The target is an HTH MarR-type domain-containing protein from unclassified Lachnospiraceae: MTPYLSQKQNQLNRLNKALSEFYHDICVQIGSSDSVFDIFYAIIALGDGCCQKDICDYAFTSKQTIHSAIHRLEKEGFLYLKSAKGREMQIFLTPKGISFSEEKIVPVIDMENQVCSGMNANELDTLLLLTEQYLCQLRAQAANLPFYIQDEKKT

The starting design is a 68-residue minibinder: SELEEDKAFLKRAVKKIERKLKKFKKKNKDDDSEDVKGQIEFMEKRISSYKRKIKDIEEEMEEEEKKQ

Predicted structure:
């Protein structure tokens, strides 16, 4: 009897891998680590003056990695921190950080915007809806895993 | 000086983005989609942010002049 893996699940796995490899290759060509790329992307998306908490909520990398990377980027002169009233420190790009951002990061965002603009809007909306539904189904079925902890935050 | 170099870089960055914005608005004339609006806003926010930093640098340069 042949072990069964859904052909659709296998195709999803290969697409996810291809997307991850695509972005990793961009990072390699920029000369940036994946984490530095993610942090700059987050700062640009959130806007200058965002706090570290906002970056942690936005980015795909861990809080500890974000904290150490922000410290390193400050030391290297890419960003600076200012205190906020009763809040986490605000993060601002230096001219060096802006130069890196405008040369290496913003063009990737512009590329992504062109991809979305070039696709049929209804088809793109359907893709988003079905991806969200697939994630919902994964979460629902995960409750049947014997090791799965259901005490998760709804954030 | 370093402040003068930073100011010059930011002015060039603003000018470059303003040219891209002008071309983008011309290409997408009469396109009222959220996608086009969002891309315009992204360029406008960067322009505004960099102009503020230029002003901050100019104020810092004035304070340096007063110390001398």
């Amino acid at each position: 009897m042949t072990p069964y893996l859904s052909q659709k699940q296998n195709q999803l796995n290969r697409l996810n891998k291809a997307l991850s490899e695509f972005y990793h290759d961009i990072c390699v060509q920029i000369g940036s680590s994946d984490s530095v790329f993610d942090i700059f992307y987050a700062i640009i998306a959130l806007g200058d003056g965002c706090c570290q908490k906002d970056i942690c909520d936005y980015a795909f990398t861990s809080k500890q990695t974000i904290h150490s990377a922000i410290h390193r980027l400050e030391k290297e002169g890419f960003l600076y921190l200012k205190s906020a009233k009763g809040r986490e420190m605000q993060i601002f790009l230096t001219p060096k950080g802006i130069s890196f951002s405008e040369e290496k990061i913003v063009p990737v965002i512009d590329m992504e915007n062109q991809v979305c603009s070039g696709m049929n809007a209804n088809e793109l909306d359907t893709l988003l809806l079905l991806t969200e539904q697939y994630l919902c189904q994964l979460r629902a079925q995960a409750a049947n895993l014997p090791f799965y902890i259901q005490d998760e935050k709804k954030t | 000086s370093e402040l003068e170099e930073d100011k010059a870089f930011l002015k060039r960055a603003v000018k470059k983005i303003e040219r891209k914005l002008k071309k983008f608005k011309k290409k997408n004339k009469d396109d009222d989609s959220e996608d086009v609006k969002g891309q315009i806003e992204f360029m406008e926010k960067r322009i505004s942010s960099y102009k503020r930093k230029i002003k901050d640098i100019e104020e810092e340069m004035e304070e340096e002049e007063k110390k001398q």

The site is mostly helical. It combines nonpolar target residues (Ile44, Pro95, Ile98, Val106, Ile109) with acidic ones (Asp48, Glu102, Asp110) and neutral polar ones (Ser99, Asn113, Gln114, Ser117). The binder meets it with two helices, the first contributing Asp6, Phe9, Leu10 and Lys20, the second Asp35, Gln39, Phe42, Arg46, Tyr50 and Lys53. All structures and binding outcomes here are computed, not measured.

Each round mutates the reference, the best design so far, and is judged against it.

## Round 1: Asp35 and Arg46

D35E with R46K is expected to give a much weaker binder. In the reference, Asp35 hydrogen-bonds to target Ser117, while Arg46 forms a salt bridge with target Glu102 and lies against Val106. The variant has no reliable docked position. Both mutations preserve charge, so side-chain length or shape may matter at one or both positions.

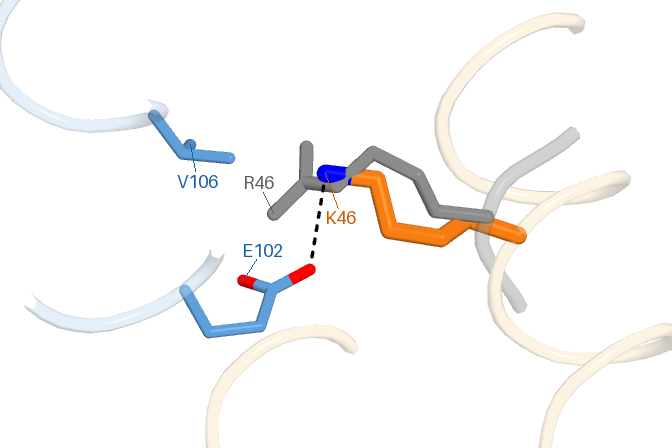
R46K beside target Glu102 and Val106, with the old side chain gray, the new one orange and target residues blue. In every panel, a dashed line is a polar contact in that particular model; the text goes by what most predictions agree on, which may be fewer bonds.

## Round 2: Gln39 and Arg46

Q39K and R46T together are predicted to be severely damaging. Gln39 rests against target Asn113 and hydrogen-bonds to Ser117. Lysine puts a charge in that neutral spot, and threonine cannot form a salt bridge with Glu102. With the binding mode now uncertain, neither can be singled out.

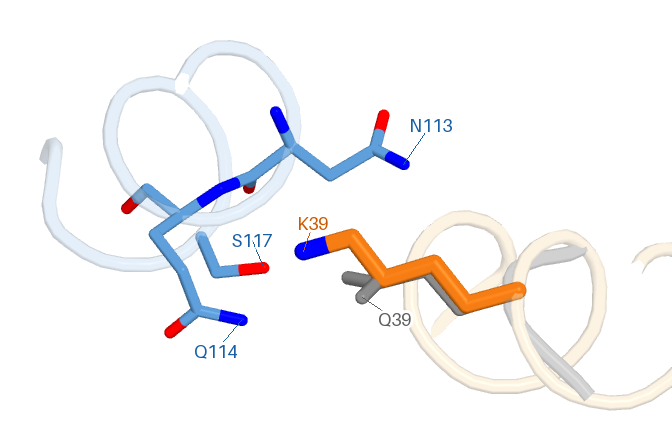
Q39K near target Asn113, Gln114 and Ser117, with the variant overlaid on the earlier design's pose.

## Round 3: Phe9, Arg46 and Ser49

Combining F9T, R46Y and S49K is expected to make a far weaker binder. The mutations remove the ring that covers target Ile98 and Ser99, take away the charge facing Glu102, and lengthen a residue that only grazes Asp48. Lysine might seem to suit that aspartate, but the variant cannot be placed with confidence.

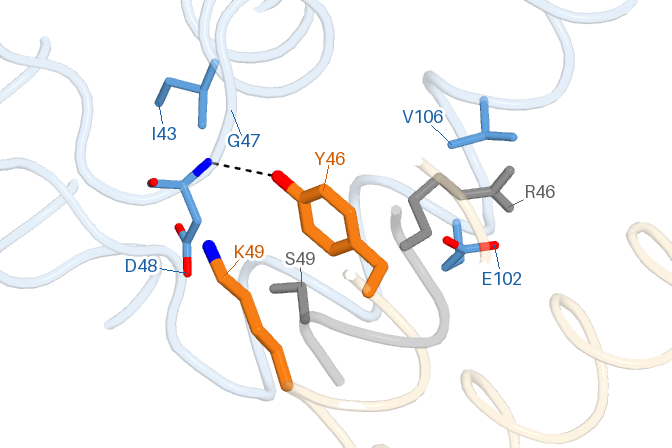
R46Y and S49K with target Asp48, Glu102 and Val106.

## Round 4: Asp6 and Lys20

D6L plus K20H is predicted to be highly damaging. Asp6 sits against target Pro95, and Lys20 pairs with target Asp110. Histidine is shorter and mostly uncharged, so it would probably give up that salt bridge. No dependable complex emerges to show which mutation matters.

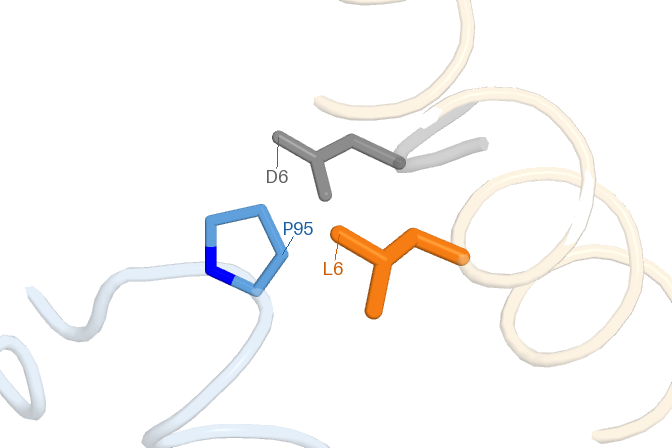
D6L next to target Pro95.

## Round 5: Glu60 and Lys67

E60A and K67A are predicted to be tolerated, leaving the design about level. Neither position in the binder's second helix makes a lasting target contact before or after, which probably explains the indifference. The starting design remains the reference.

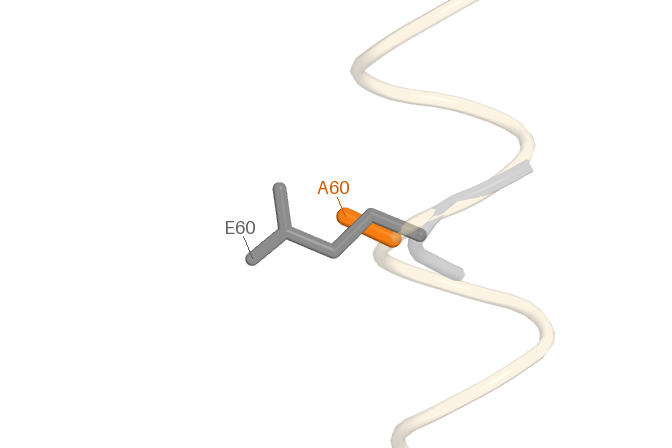
E60A, with no target residue near enough to be drawn.

## Round 6: Phe9 and Ala13

F9I with A13V is expected to yield a stronger binder. Ile9 meets target Pro95, whereas Phe9 lay over Ile98 and Ser99. Val13 reaches Ile98 and Glu102 from a position where alanine made no consistent contact. Binder Leu10 also gains Pro95 and Ile17 gains Glu102, although Phe42 loses Val106.

Two compact, branched side chains appear to spread the packing along the first helix, but their separate contributions are unknown. Both are carried forward in the new reference.

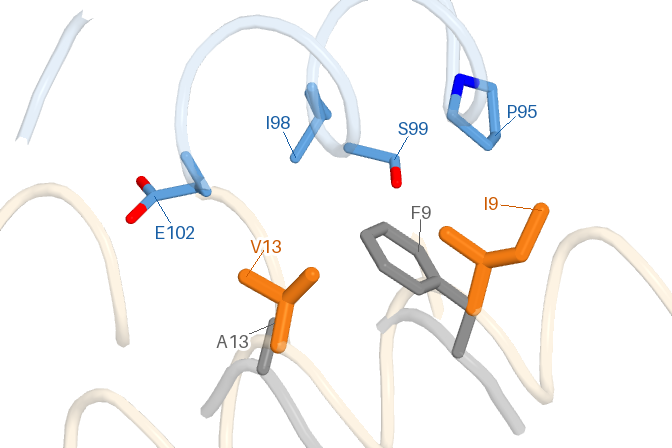
F9I and A13V against target Pro95, Ile98, Ser99 and Glu102.

## Round 7: Asp6, Ile9 and Ile17

The set D6L, I9W and I17N is predicted to be very damaging. Leu6 stays against target Pro95, Trp9 spans Pro95, Ile98 and Ser99, and Asn17 trades packing for a hydrogen bond with Glu102. However, binder Leu10 loses both Pro95 and Ile98, and Val13 loses Ile98. The bulky tryptophan may gain its contacts at its neighbors' expense.

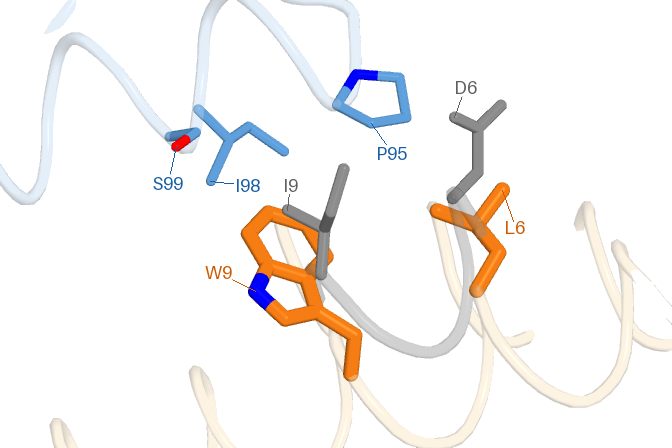
I9W and D6L beside target Pro95, Ile98 and Ser99.

## Round 8: Leu10 and Lys53

L10V and K53L are predicted to be tolerated, with no clear gain or loss. Val10 keeps target Pro95 but no longer reaches Ile98. Leu53 gives up the salt bridge to Asp48 and the contact with Ile98, touching Pro95 instead. Binder Ile17 loses Glu102, while Ser49 gains a hydrogen bond to Asp48 that may partly compensate. Neither mutation is kept.

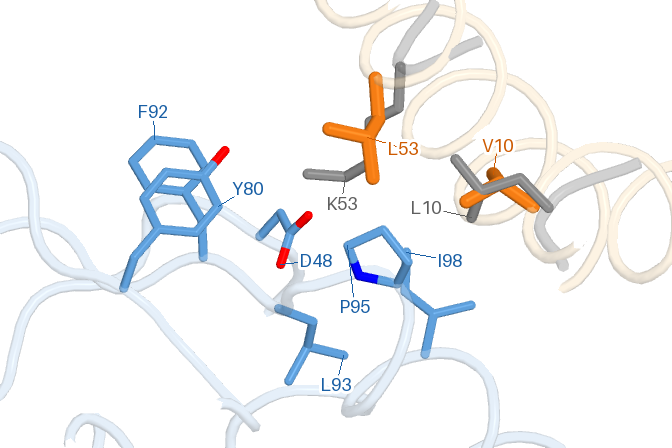
K53L and L10V among target Asp48, Pro95 and Ile98.

## Round 9: Asp6 and Ile9

With D6L and I9N, the design is expected to be a much weaker binder. Leu6 still touches target Pro95, but the polar Asn9 has no steady partner. Binder Val13 loses Ile98 and Ile17 loses Glu102, suggesting that the first helix sits less snugly. D6L has now appeared in three poor variants, so it may share responsibility.

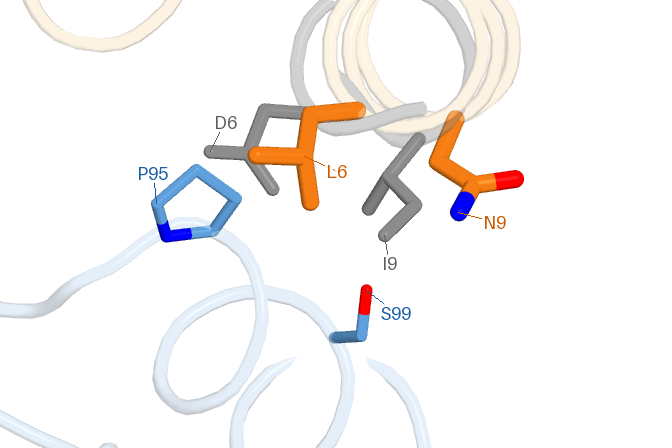
D6L and I9N near target Pro95 and Ser99.

## Round 10: Asp6 and Arg46

Pairing D6Y with R46N is predicted to be severely damaging. Tyrosine brings a large ring to the position beside target Pro95, and asparagine lacks the reach and charge that Arg46 offers Glu102. The binder finds no convincing placement, so these explanations remain guesses from chemistry.

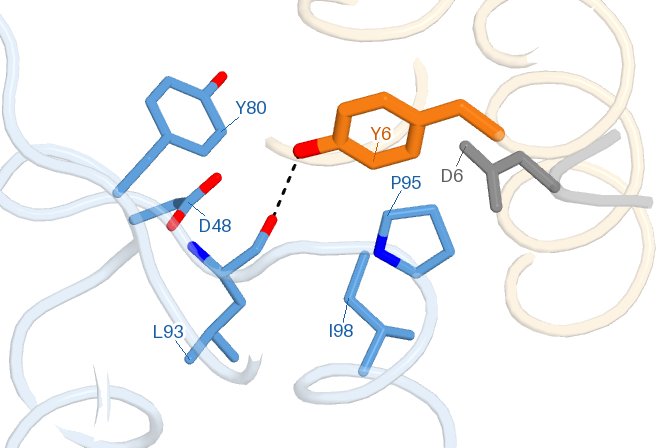
D6Y with target Leu93, Pro95 and Ile98.

## Round 11: Leu10 and Ile17

L10F together with I17W is expected to produce a far weaker binder. Leu10 fits against target Pro95 and Ile98, and Ile17 against Glu102. Two aromatic rings may be too much bulk for this face of the helix, though the variant's docking is too uncertain to show it.

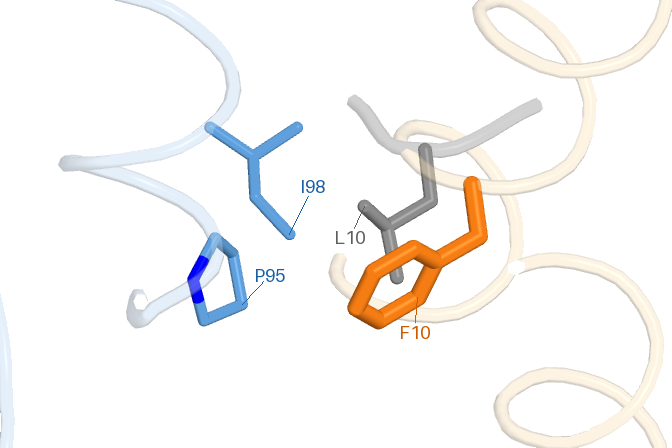
L10F beside target Pro95 and Ile98.

## Round 12: Asp6 and Leu10

D6P with L10F is predicted to be strongly damaging. Pro6 still meets target Pro95, and Phe10 retains Pro95 and Ile98, so the contacts do not explain the result. Proline lacks the backbone NH used in helical hydrogen bonding and may disturb the first helix, or the phenylalanine may fit poorly.

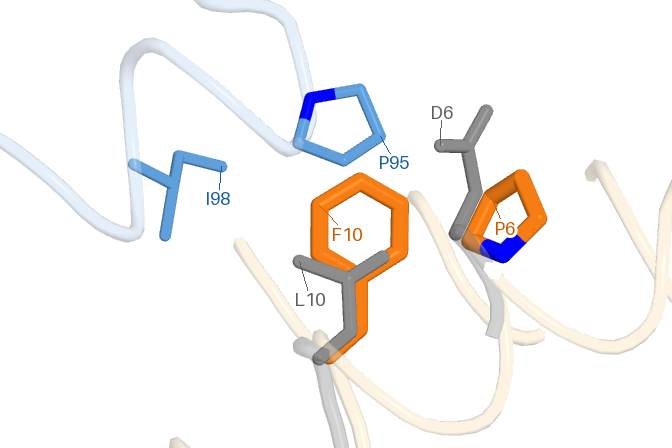
L10F and D6P against target Pro95 and Ile98.

## Round 13: Ile9 and Arg46

A much weaker binder is expected from I9R and R46S. Arg9 leaves target Pro95 for Lys96, bringing like charges together, and Ser46 holds neither Glu102 nor Val106. Binder Tyr50 also loses its packing and hydrogen bond with Glu102, and Phe42 loses Ile109. Arg46 may therefore help seat its neighbors, although the change at position 9 could contribute.

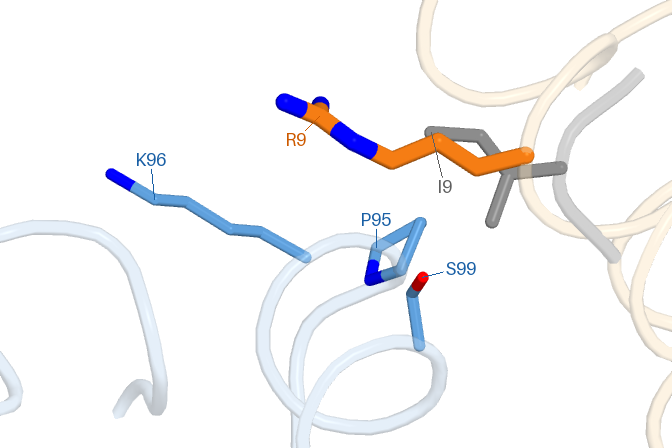
I9R near target Pro95, Lys96 and Ser99.

## Round 14: Asp6, Arg46 and Tyr50

D6F, R46M and Y50I are jointly predicted to be highly damaging. Tyr50 lies against target Ile98 and Glu102 and hydrogen-bonds to the latter. Methionine and isoleucine would leave that glutamate without either polar partner, while Phe6 adds bulk near Pro95. No trustworthy binding mode remains.

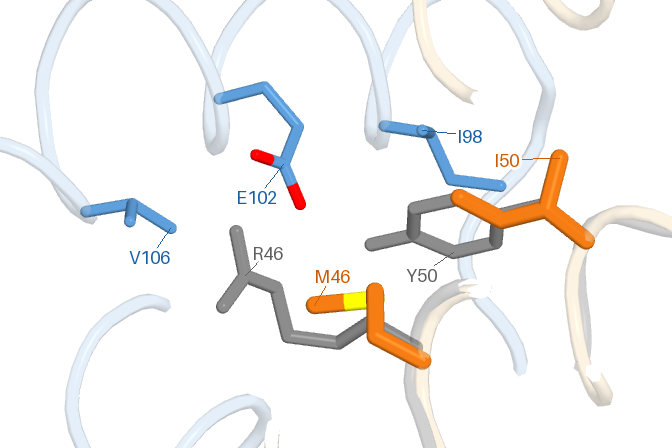
R46M and Y50I with target Ile98, Glu102 and Val106, the variant superimposed on the earlier design's pose.

## Round 15: Leu10 and Phe42

L10G with F42W is expected to be a weaker binder. Gly10 only brushes target Pro95 and loses Ile98, while Trp42 keeps Ile44 and Ile109 and adds Val106. Binder Val13 gains Ser99, but Gln39 loses its packing with Asn113 and Arg46 loses Val106. Glycine, which has no side chain and favors helices poorly, is the likelier liability.

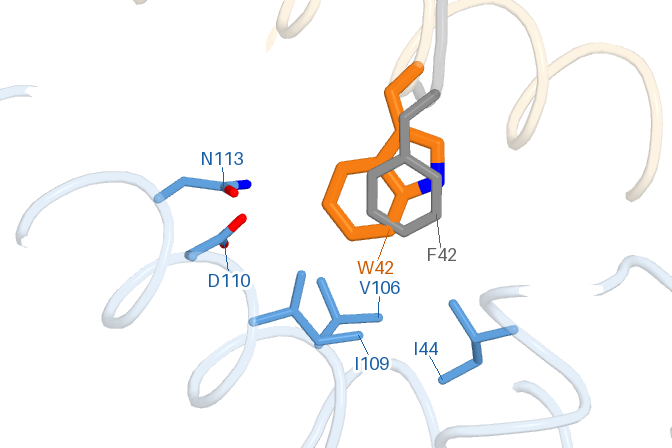
F42W among target Ile44, Val106 and Ile109.

## Round 16: Ile17, Phe42 and Glu59

I17V, F42W and E59A are together predicted to be advantageous. Trp42 again covers target Ile44, Val106 and Ile109, this time with Leu10 intact. Val17 makes only a faint contact with Glu102, and position 59 has no steady contact before or after. Binder Val13 trades Ile98 for Ser99, and Arg46 loses Val106.

The larger ring's coverage of the nonpolar patch is a plausible source of the gain, but no variant isolates it. All three mutations are kept.

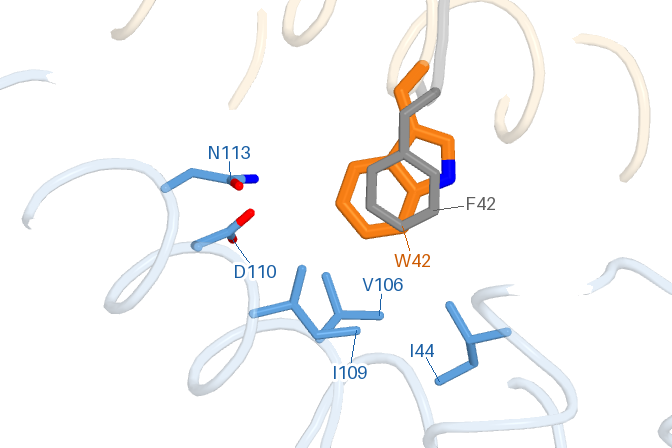
F42W with target Ile44, Val106, Ile109, Asp110 and Asn113.

## The resulting design

The best design comes from round 16 and carries F9I, A13V, I17V, F42W and E59A. It is expected to be a much stronger binder than the start, and its interface is modelled with confidence.

Its sequence is: SELEEDKAILKRVVKKVERKLKKFKKKNKDDDSEDVKGQIEWMEKRISSYKRKIKDIEAEMEEEEKKQ

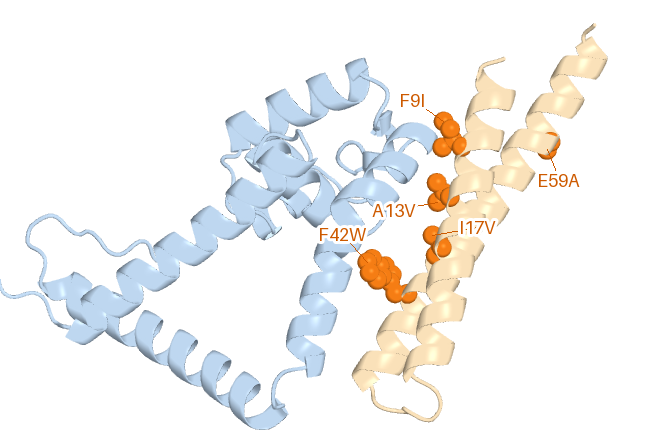
The whole final complex, with the target pale blue, the binder pale orange and side chains that differ from the start as orange spheres.

## What this target wants

The predictions favor medium-sized aliphatic side chains on the binder's first helix: Ile9 and Leu10 against target Pro95 and Ile98, and Val13 against Ser99 and Glu102. On the second helix they favor a large aromatic, Trp42, over target Ile44, Val106 and Ile109.

Around this packing, they favor keeping Arg46 and Tyr50 as polar partners of target Glu102. The best design also pairs Lys20 with target Asp110, Asp35 with Ser117 and Gln39 with Asn113 and Gln114, and Lys16 hydrogen-bonds to the backbone of Glu102. The salt bridge from Lys53 to target Asp48 appears more negotiable.

The predictions argue against replacing Arg46 or Asp6, since every variant that does so fares much worse. They also disfavor polar residues or tryptophan at position 9, glycine or phenylalanine at 10, and asparagine or tryptophan at 17. Each of these mutations comes with others, so the warnings rest on combinations.